# Editing a minibinder against glutathione peroxidase

The target is glutathione peroxidase: MTSIYTFSARTLGGDTIGLDRYQGKVLLIVNTASQCGFTPQYAGLQKLQDDYASRGFDVLGFPCNQFGKQEPGDAEQIGSFCEKNYGVSFQMFDKIDVNGADAHPLYKYLTGEAPGLLGLEAIKWNFTKFLIGRDGTVLKRYAPLTKPESITDDIEKAL

The starting minibinder: HMTSRELRREARRLERELARAAAELARHDIDDSEVRDGKTMSAELLAEVRAALRNGAPDEELRRLIRMQQSMTGFNRNVLPDIDRALQ

Predicted complex (target, then binder):
């Protein structure tokens, strides 16, 4: 109710997992796409994973097709793309909606806790990011254009 | 699959769309990170695209720039209605 730990999501592998498994970790939750101009940000996201995983940090990737239809593939195609092109080792989930009536409950929570422009909640594009504290609360929202490498100071403070 | 000529035509068309969306965004002096990002990144991308078109960039670079322009314009167009709603 007051944290991300009340939600669950389906992984690319087909399992449904509760996000309470991430208790005590700092997280970066990102909606993603394979065919976006911002897709090279996967490299920066993987570097954050590599640099901070041993200190209790994980990236969680949520593919989404709502922006320019830039994630049309199925779970196998998405997983293969991420591994082959960017060596992604952080957790990827099955494709979801992030805006609208059918938005995944996690994203309704995230946007309500950290709204965007002038308090308006809608996600604006692929690669919007949410930093989650060790207690499962939303600390900050980052616009799609914010490069992953610019988030390191905020991650350090949350660790 | 687009030819080189089609890629240049599409990159120029998208440059005009991005310039319009960025100009509209620039008319708002709002202290917000999404608005600042839209302004800053649009200016940088427009400069890069214009240089690429002037200098006859290879097809691979034009494909990258086309994707960047589509994403940047999409972002800017999604920000603009929120500005309109917030100012009502």

All structures and changes in binding described here are predictions, not measurements.

## Round 1

Editing the binder's aspartate 32 to tryptophan and glycine 74 to phenylalanine is predicted to weaken binding greatly. In the starting design, loop residue Asp32 rests against target Leu117, while helical Gly74 only grazes target Lys124 and Trp125. The variant cannot be placed reliably, perhaps because one or both rings lack room. The starting design remains the template, the basis for further edits.

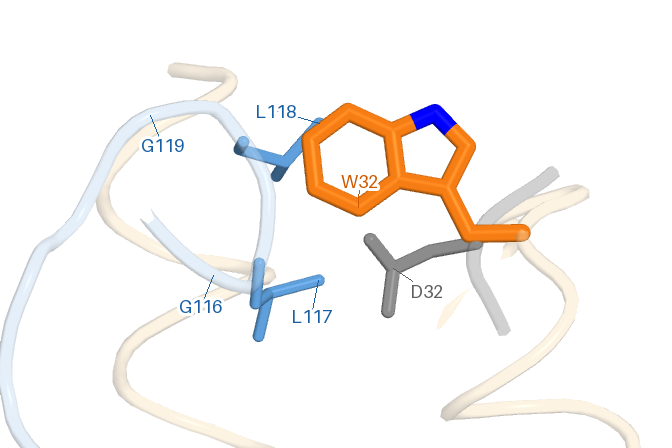
Aspartate 32 (gray) to tryptophan (orange), overlaid on the starting pose, with target Gly116, Leu117, Leu118 and Gly119 in blue. In every panel, a dashed line is a polar contact in that particular model; some don't hold up in repeat predictions, and the text doesn't count them.

## Round 2

With serine 33 to glutamate and methionine 72 to leucine, computed binding goes up. Ser33 has no lasting contact, whereas Glu33 reaches from the binder's second helix to touch target Ala143 and hydrogen-bond to target Thr146. Position 72, on the third helix, meets target Leu145 either way. The new hydrogen bond is a plausible cause, though neither edit is tested alone. Both enter the template.

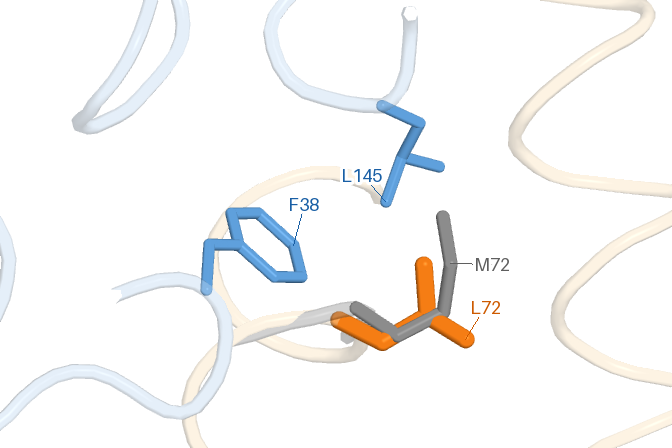
Methionine 72 to leucine, with target Phe38 and Leu145.

## Round 3

Aspartate 32 to tyrosine is predicted to be roughly neutral. Either side chain lies against target Leu117, so the ring finds no new partner. The binder's Glu34 and Asp82 lose their contacts with that leucine, at no evident net cost. The template keeps Asp32.

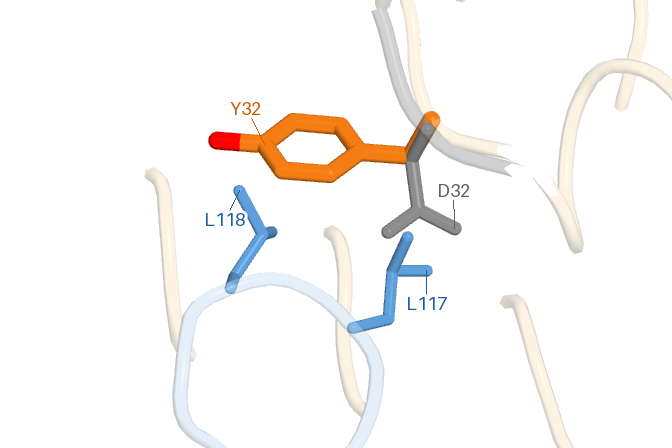
Aspartate 32 to tyrosine, with target Leu117 and Leu118.

## Round 4

Aspartate 82 to tyrosine is predicted to impair binding. The ring retains contact with target Leu117, Leu120 and Lys124 and adds Ala122, but an uncharged side chain cannot keep the salt bridge to Lys124. Binder Glu33 also loses its hydrogen bond. Extra surface seems a poor exchange for these polar interactions, and Asp82 stays.

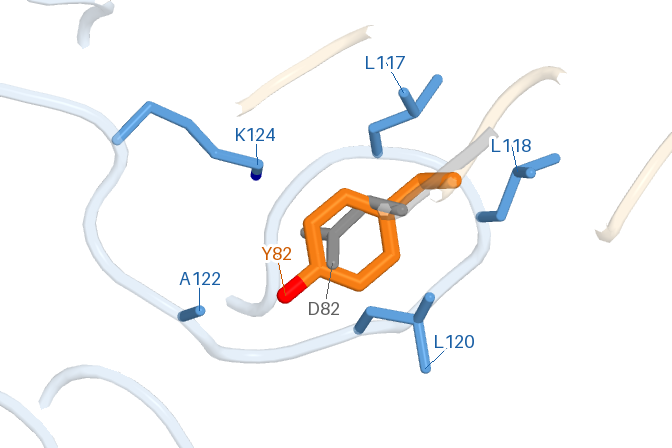
Aspartate 82 to tyrosine, among target Leu117, Leu118, Leu120, Ala122 and Lys124.

## Round 5

After serine 71 to asparagine and leucine 72 to phenylalanine, predicted binding is much weaker. Ser71 tucks against target Phe38 and Trp125 and hydrogen-bonds to the backbone of target Gly37. Asn71 bonds to target Gln70 and Trp125 instead, Phe72 adds contact with target Phe38, and binder Glu33 loses its hydrogen bond. The larger side chains may disturb a close fit. Neither is kept.

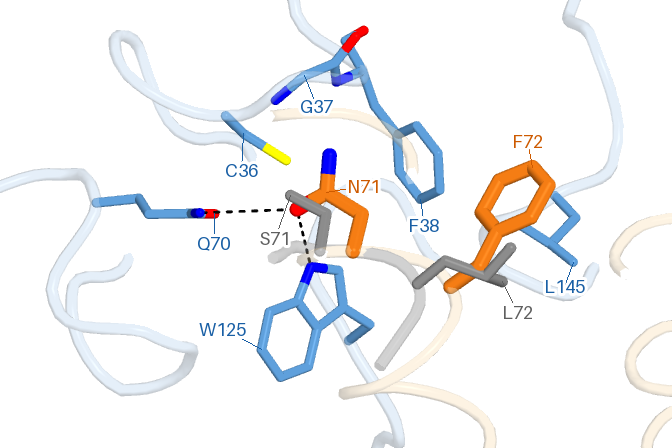
Serine 71 to asparagine and leucine 72 to phenylalanine, with target Cys36, Gly37, Phe38, Gln70, Trp125 and Leu145.

## Round 6

Glutamate 34 to phenylalanine, paired with asparagine 78 to glutamate, sends computed binding sharply down. Phe34 touches more of the target but gives up a salt bridge to target Lys124 and a hydrogen bond to the backbone of target Leu117. Glu78 loses the bond that Asn78 makes to the same lysine's backbone, possibly because a carboxylate cannot donate hydrogen bonds as an amide can. Either edit could be responsible, and the template stands.

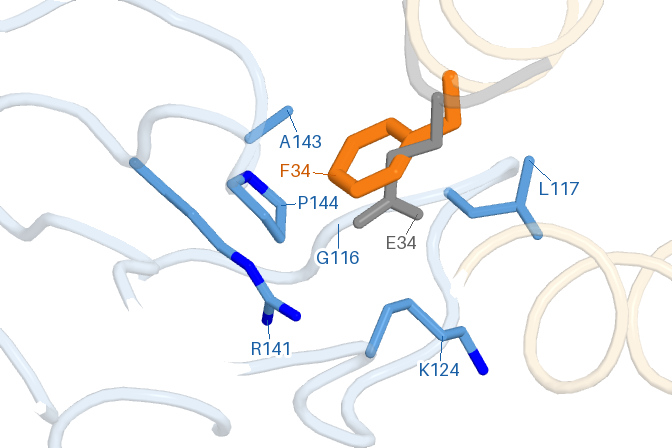
Glutamate 34 to phenylalanine, with target Gly116, Leu117, Lys124, Arg141, Ala143 and Pro144.

## Round 7

Phenylalanine 75 to isoleucine is predicted to weaken binding. The ring spans target Lys124, Trp125, Pro144 and Leu145; the shorter, branched isoleucine trades Lys124 for target Phe38. Binder Glu33 and Glu34 also lose their polar links to the target, suggesting that the ring helps seat the neighboring helix. Phe75 stays.

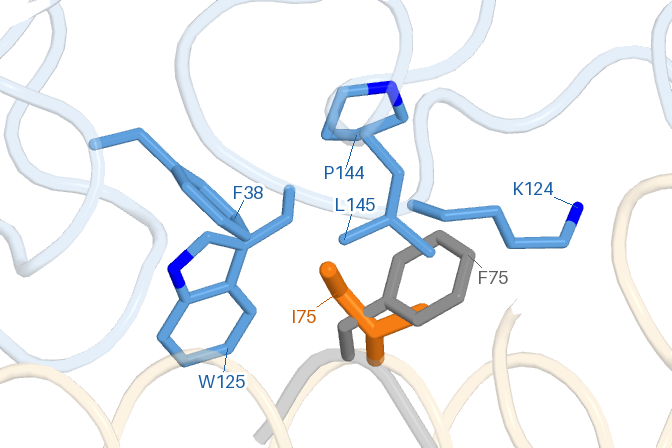
Phenylalanine 75 to isoleucine, with target Phe38, Lys124, Trp125, Pro144 and Leu145.

## Round 8

Together, glutamate 33 to histidine and methionine 41 to isoleucine are predicted to be deleterious. His33 merely brushes target Ala143 and lacks the hydrogen bond to target Thr146, while Ile41 touches target Leu145 as methionine does. This fits a useful role for Glu33, although isoleucine may carry its own cost. Both edits are dropped.

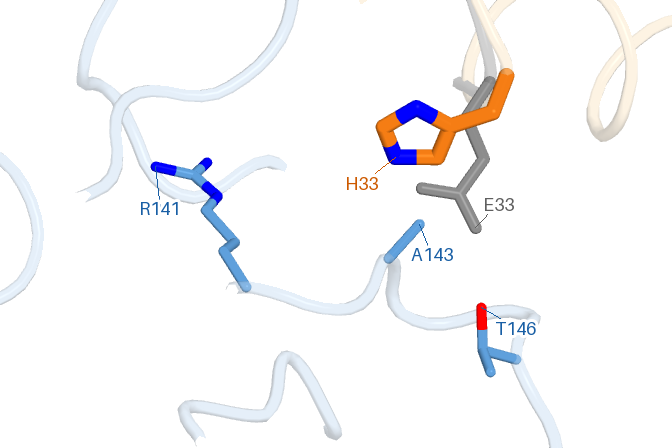
Glutamate 33 to histidine, near target Arg141, Ala143 and Thr146.

## Round 9

Changing glutamate 34 to aspartate and aspartate 82 to leucine is predicted to impair binding severely. In the template, both acids form salt bridges with target Lys124. The shorter Asp34 keeps its bridge but loses the backbone hydrogen bond to target Leu117, while Leu82 has no charge to offer and no longer touches Leu117. Losing these polar anchors probably contributes. The template is unchanged.

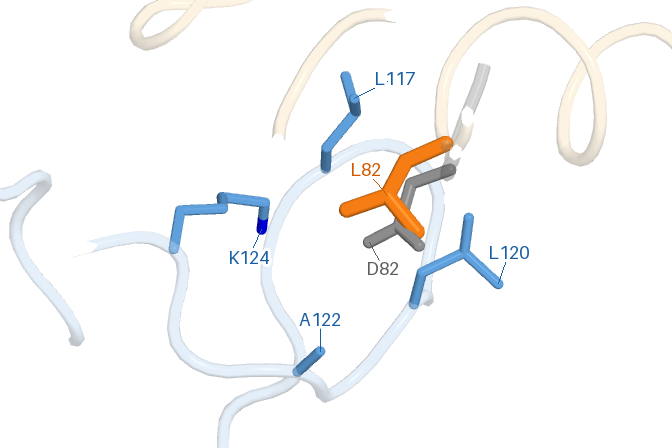
Aspartate 82 to leucine, with target Leu117, Leu120, Ala122 and Lys124.

## Round 10

With leucine 72 to glutamate alone, computed binding drops steeply. Leu72 meets target Leu145, whereas Glu72 lies against both that residue and target Phe38. Shielding a carboxylate from water among nonpolar side chains is likely costly, and binder Glu33 loses its hydrogen bond too. The edit is discarded.

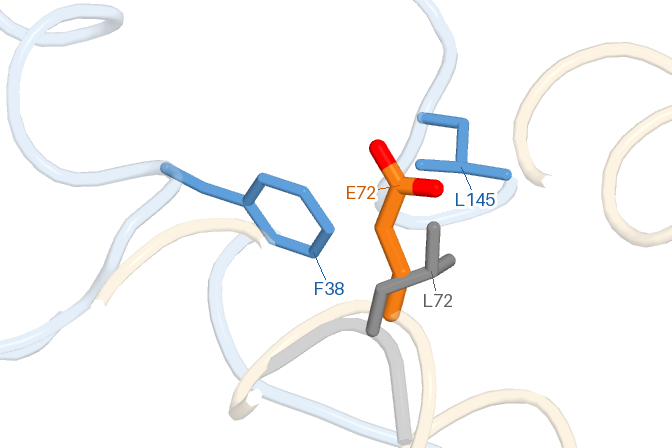
Leucine 72 to glutamate, beside target Phe38 and Leu145.

## Round 11

Phenylalanine 75 to tyrosine plus aspartate 82 to leucine leaves predicted binding weaker. Tyr75 keeps all the old ring's partners, but Leu82 forfeits the salt bridge to target Lys124, and binder Glu33 loses its hydrogen bond. Rounds 4 and 9 make the missing bridge a suspect, without clearing the added hydroxyl. Neither edit carries forward.

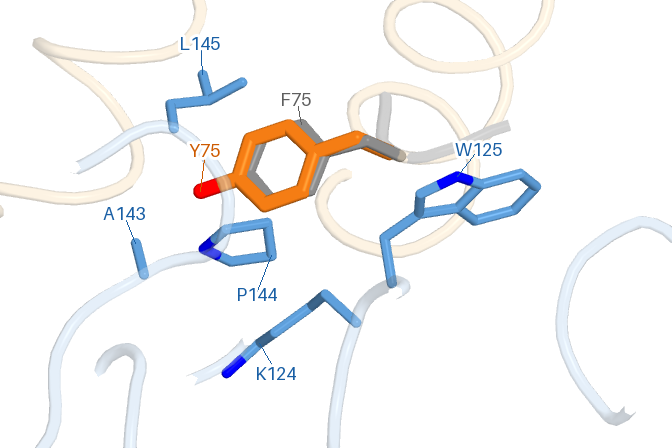
Phenylalanine 75 to tyrosine, with target Lys124, Trp125, Ala143, Pro144 and Leu145.

## Round 12

Methionine 41 to phenylalanine is predicted to strengthen binding. Both residues sit against target Leu145, so no new partner explains the gain. A rigid, broad ring may cover the leucine better than flexible methionine does. Phe41 joins the template.

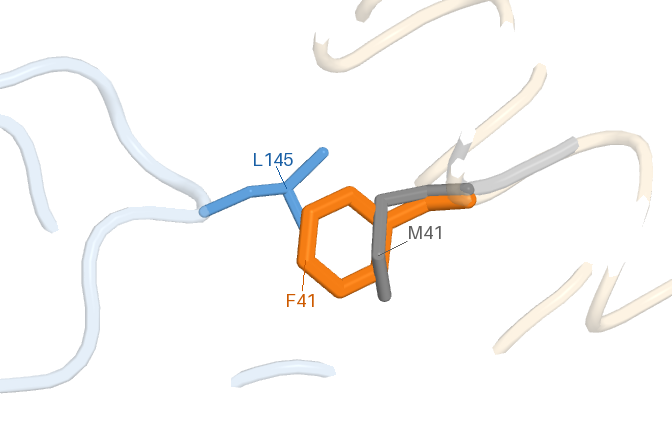
Methionine 41 to phenylalanine, beside target Leu145.

## Round 13

Leucine 72 to methionine, combined with proline 81 to alanine, is predicted to improve binding. In this template Leu72 only skims target Phe38 and Leu145, while Met72 settles against Leu145. Binder Glu34 gains contact with target Ala143, and binder Arg67 with target Gln35. Position 81 has no persistent target contact before or after, but removing a proline may relieve strain in the helix. The contributions cannot be separated, and both edits enter the template.

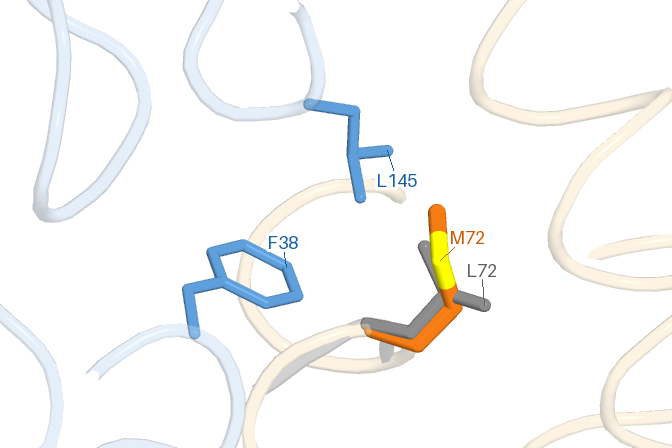
Leucine 72 to methionine, with target Phe38 and Leu145.

## Round 14

With aspartate 37 to tyrosine and aspartate 82 to alanine, predicted binding is far weaker. The template's Asp37 touches target Leu145, and its Asp82 pairs with target Lys124. No dependable arrangement emerges for the variant, so its contacts cannot explain the result, although alanine cannot form a salt bridge. Both aspartates stay.

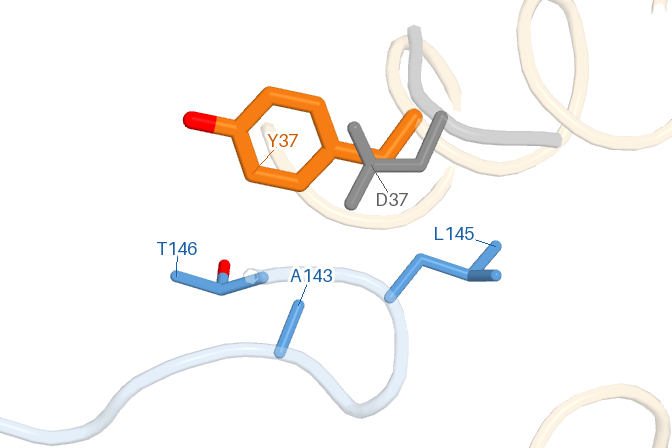
Aspartate 37 to tyrosine, overlaid on the template's pose, with target Ala143, Leu145 and Thr146.

## Round 15

Editing glutamate 34 to leucine and phenylalanine 75 to valine is predicted to be strongly deleterious. Leu34 still touches target Ala143 but loses the salt bridge to target Lys124. The small Val75 picks up target Phe38 while letting go of target Lys124 and Leu145. Withdrawing both charge and packing from that lysine may explain the large effect. Neither edit is adopted.

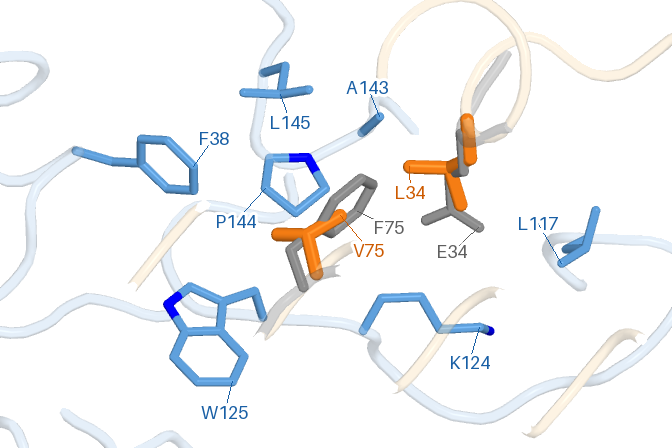
Phenylalanine 75 to valine and glutamate 34 to leucine, with target Phe38, Leu117, Lys124, Trp125, Ala143, Pro144 and Leu145.

## The final design

The best design is the template from round 13: HMTSRELRREARRLERELARAAAELARHDIDDEEVRDGKTFSAELLAEVRAALRNGAPDEELRRLIRMQQSMTGFNRNVLADIDRALQ

Its net edits are serine 33 to glutamate, methionine 41 to phenylalanine and proline 81 to alanine. Predicted binding is much stronger than at the start, and the interface is modelled with confidence.

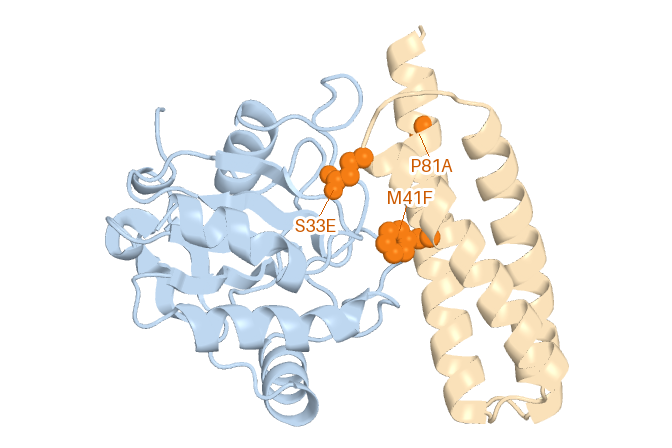
The final complex, with the target pale blue, the binder pale orange and side chains that differ from the start as orange spheres.

## What this target wants from a binder

The predictions favor surrounding target Lys124 with the binder's acidic Glu34 and Asp82, an Asn78 amide bonded to its backbone, and a Phe75 ring that also covers target Trp125, Pro144 and Leu145. Single edits support Phe75 and Asp82; the evidence for Glu34 and Asn78 comes from paired edits.

Around target Leu145 and Phe38, they favor nonpolar binder side chains, with phenylalanine at 41 and methionine or leucine at 72, beside a small hydrogen-bonding Ser71. Binder Glu33, reaching target Thr146, and a helix-friendly Ala81 also accompany predicted gains, though neither is isolated.

They argue against removing the binder's negative charges at 34 or 82, shrinking Phe75, or placing an acid at 72. Enlarging 71 and 72 together, or 32 and 74 together, is also disfavored, although position 32 alone tolerates tyrosine.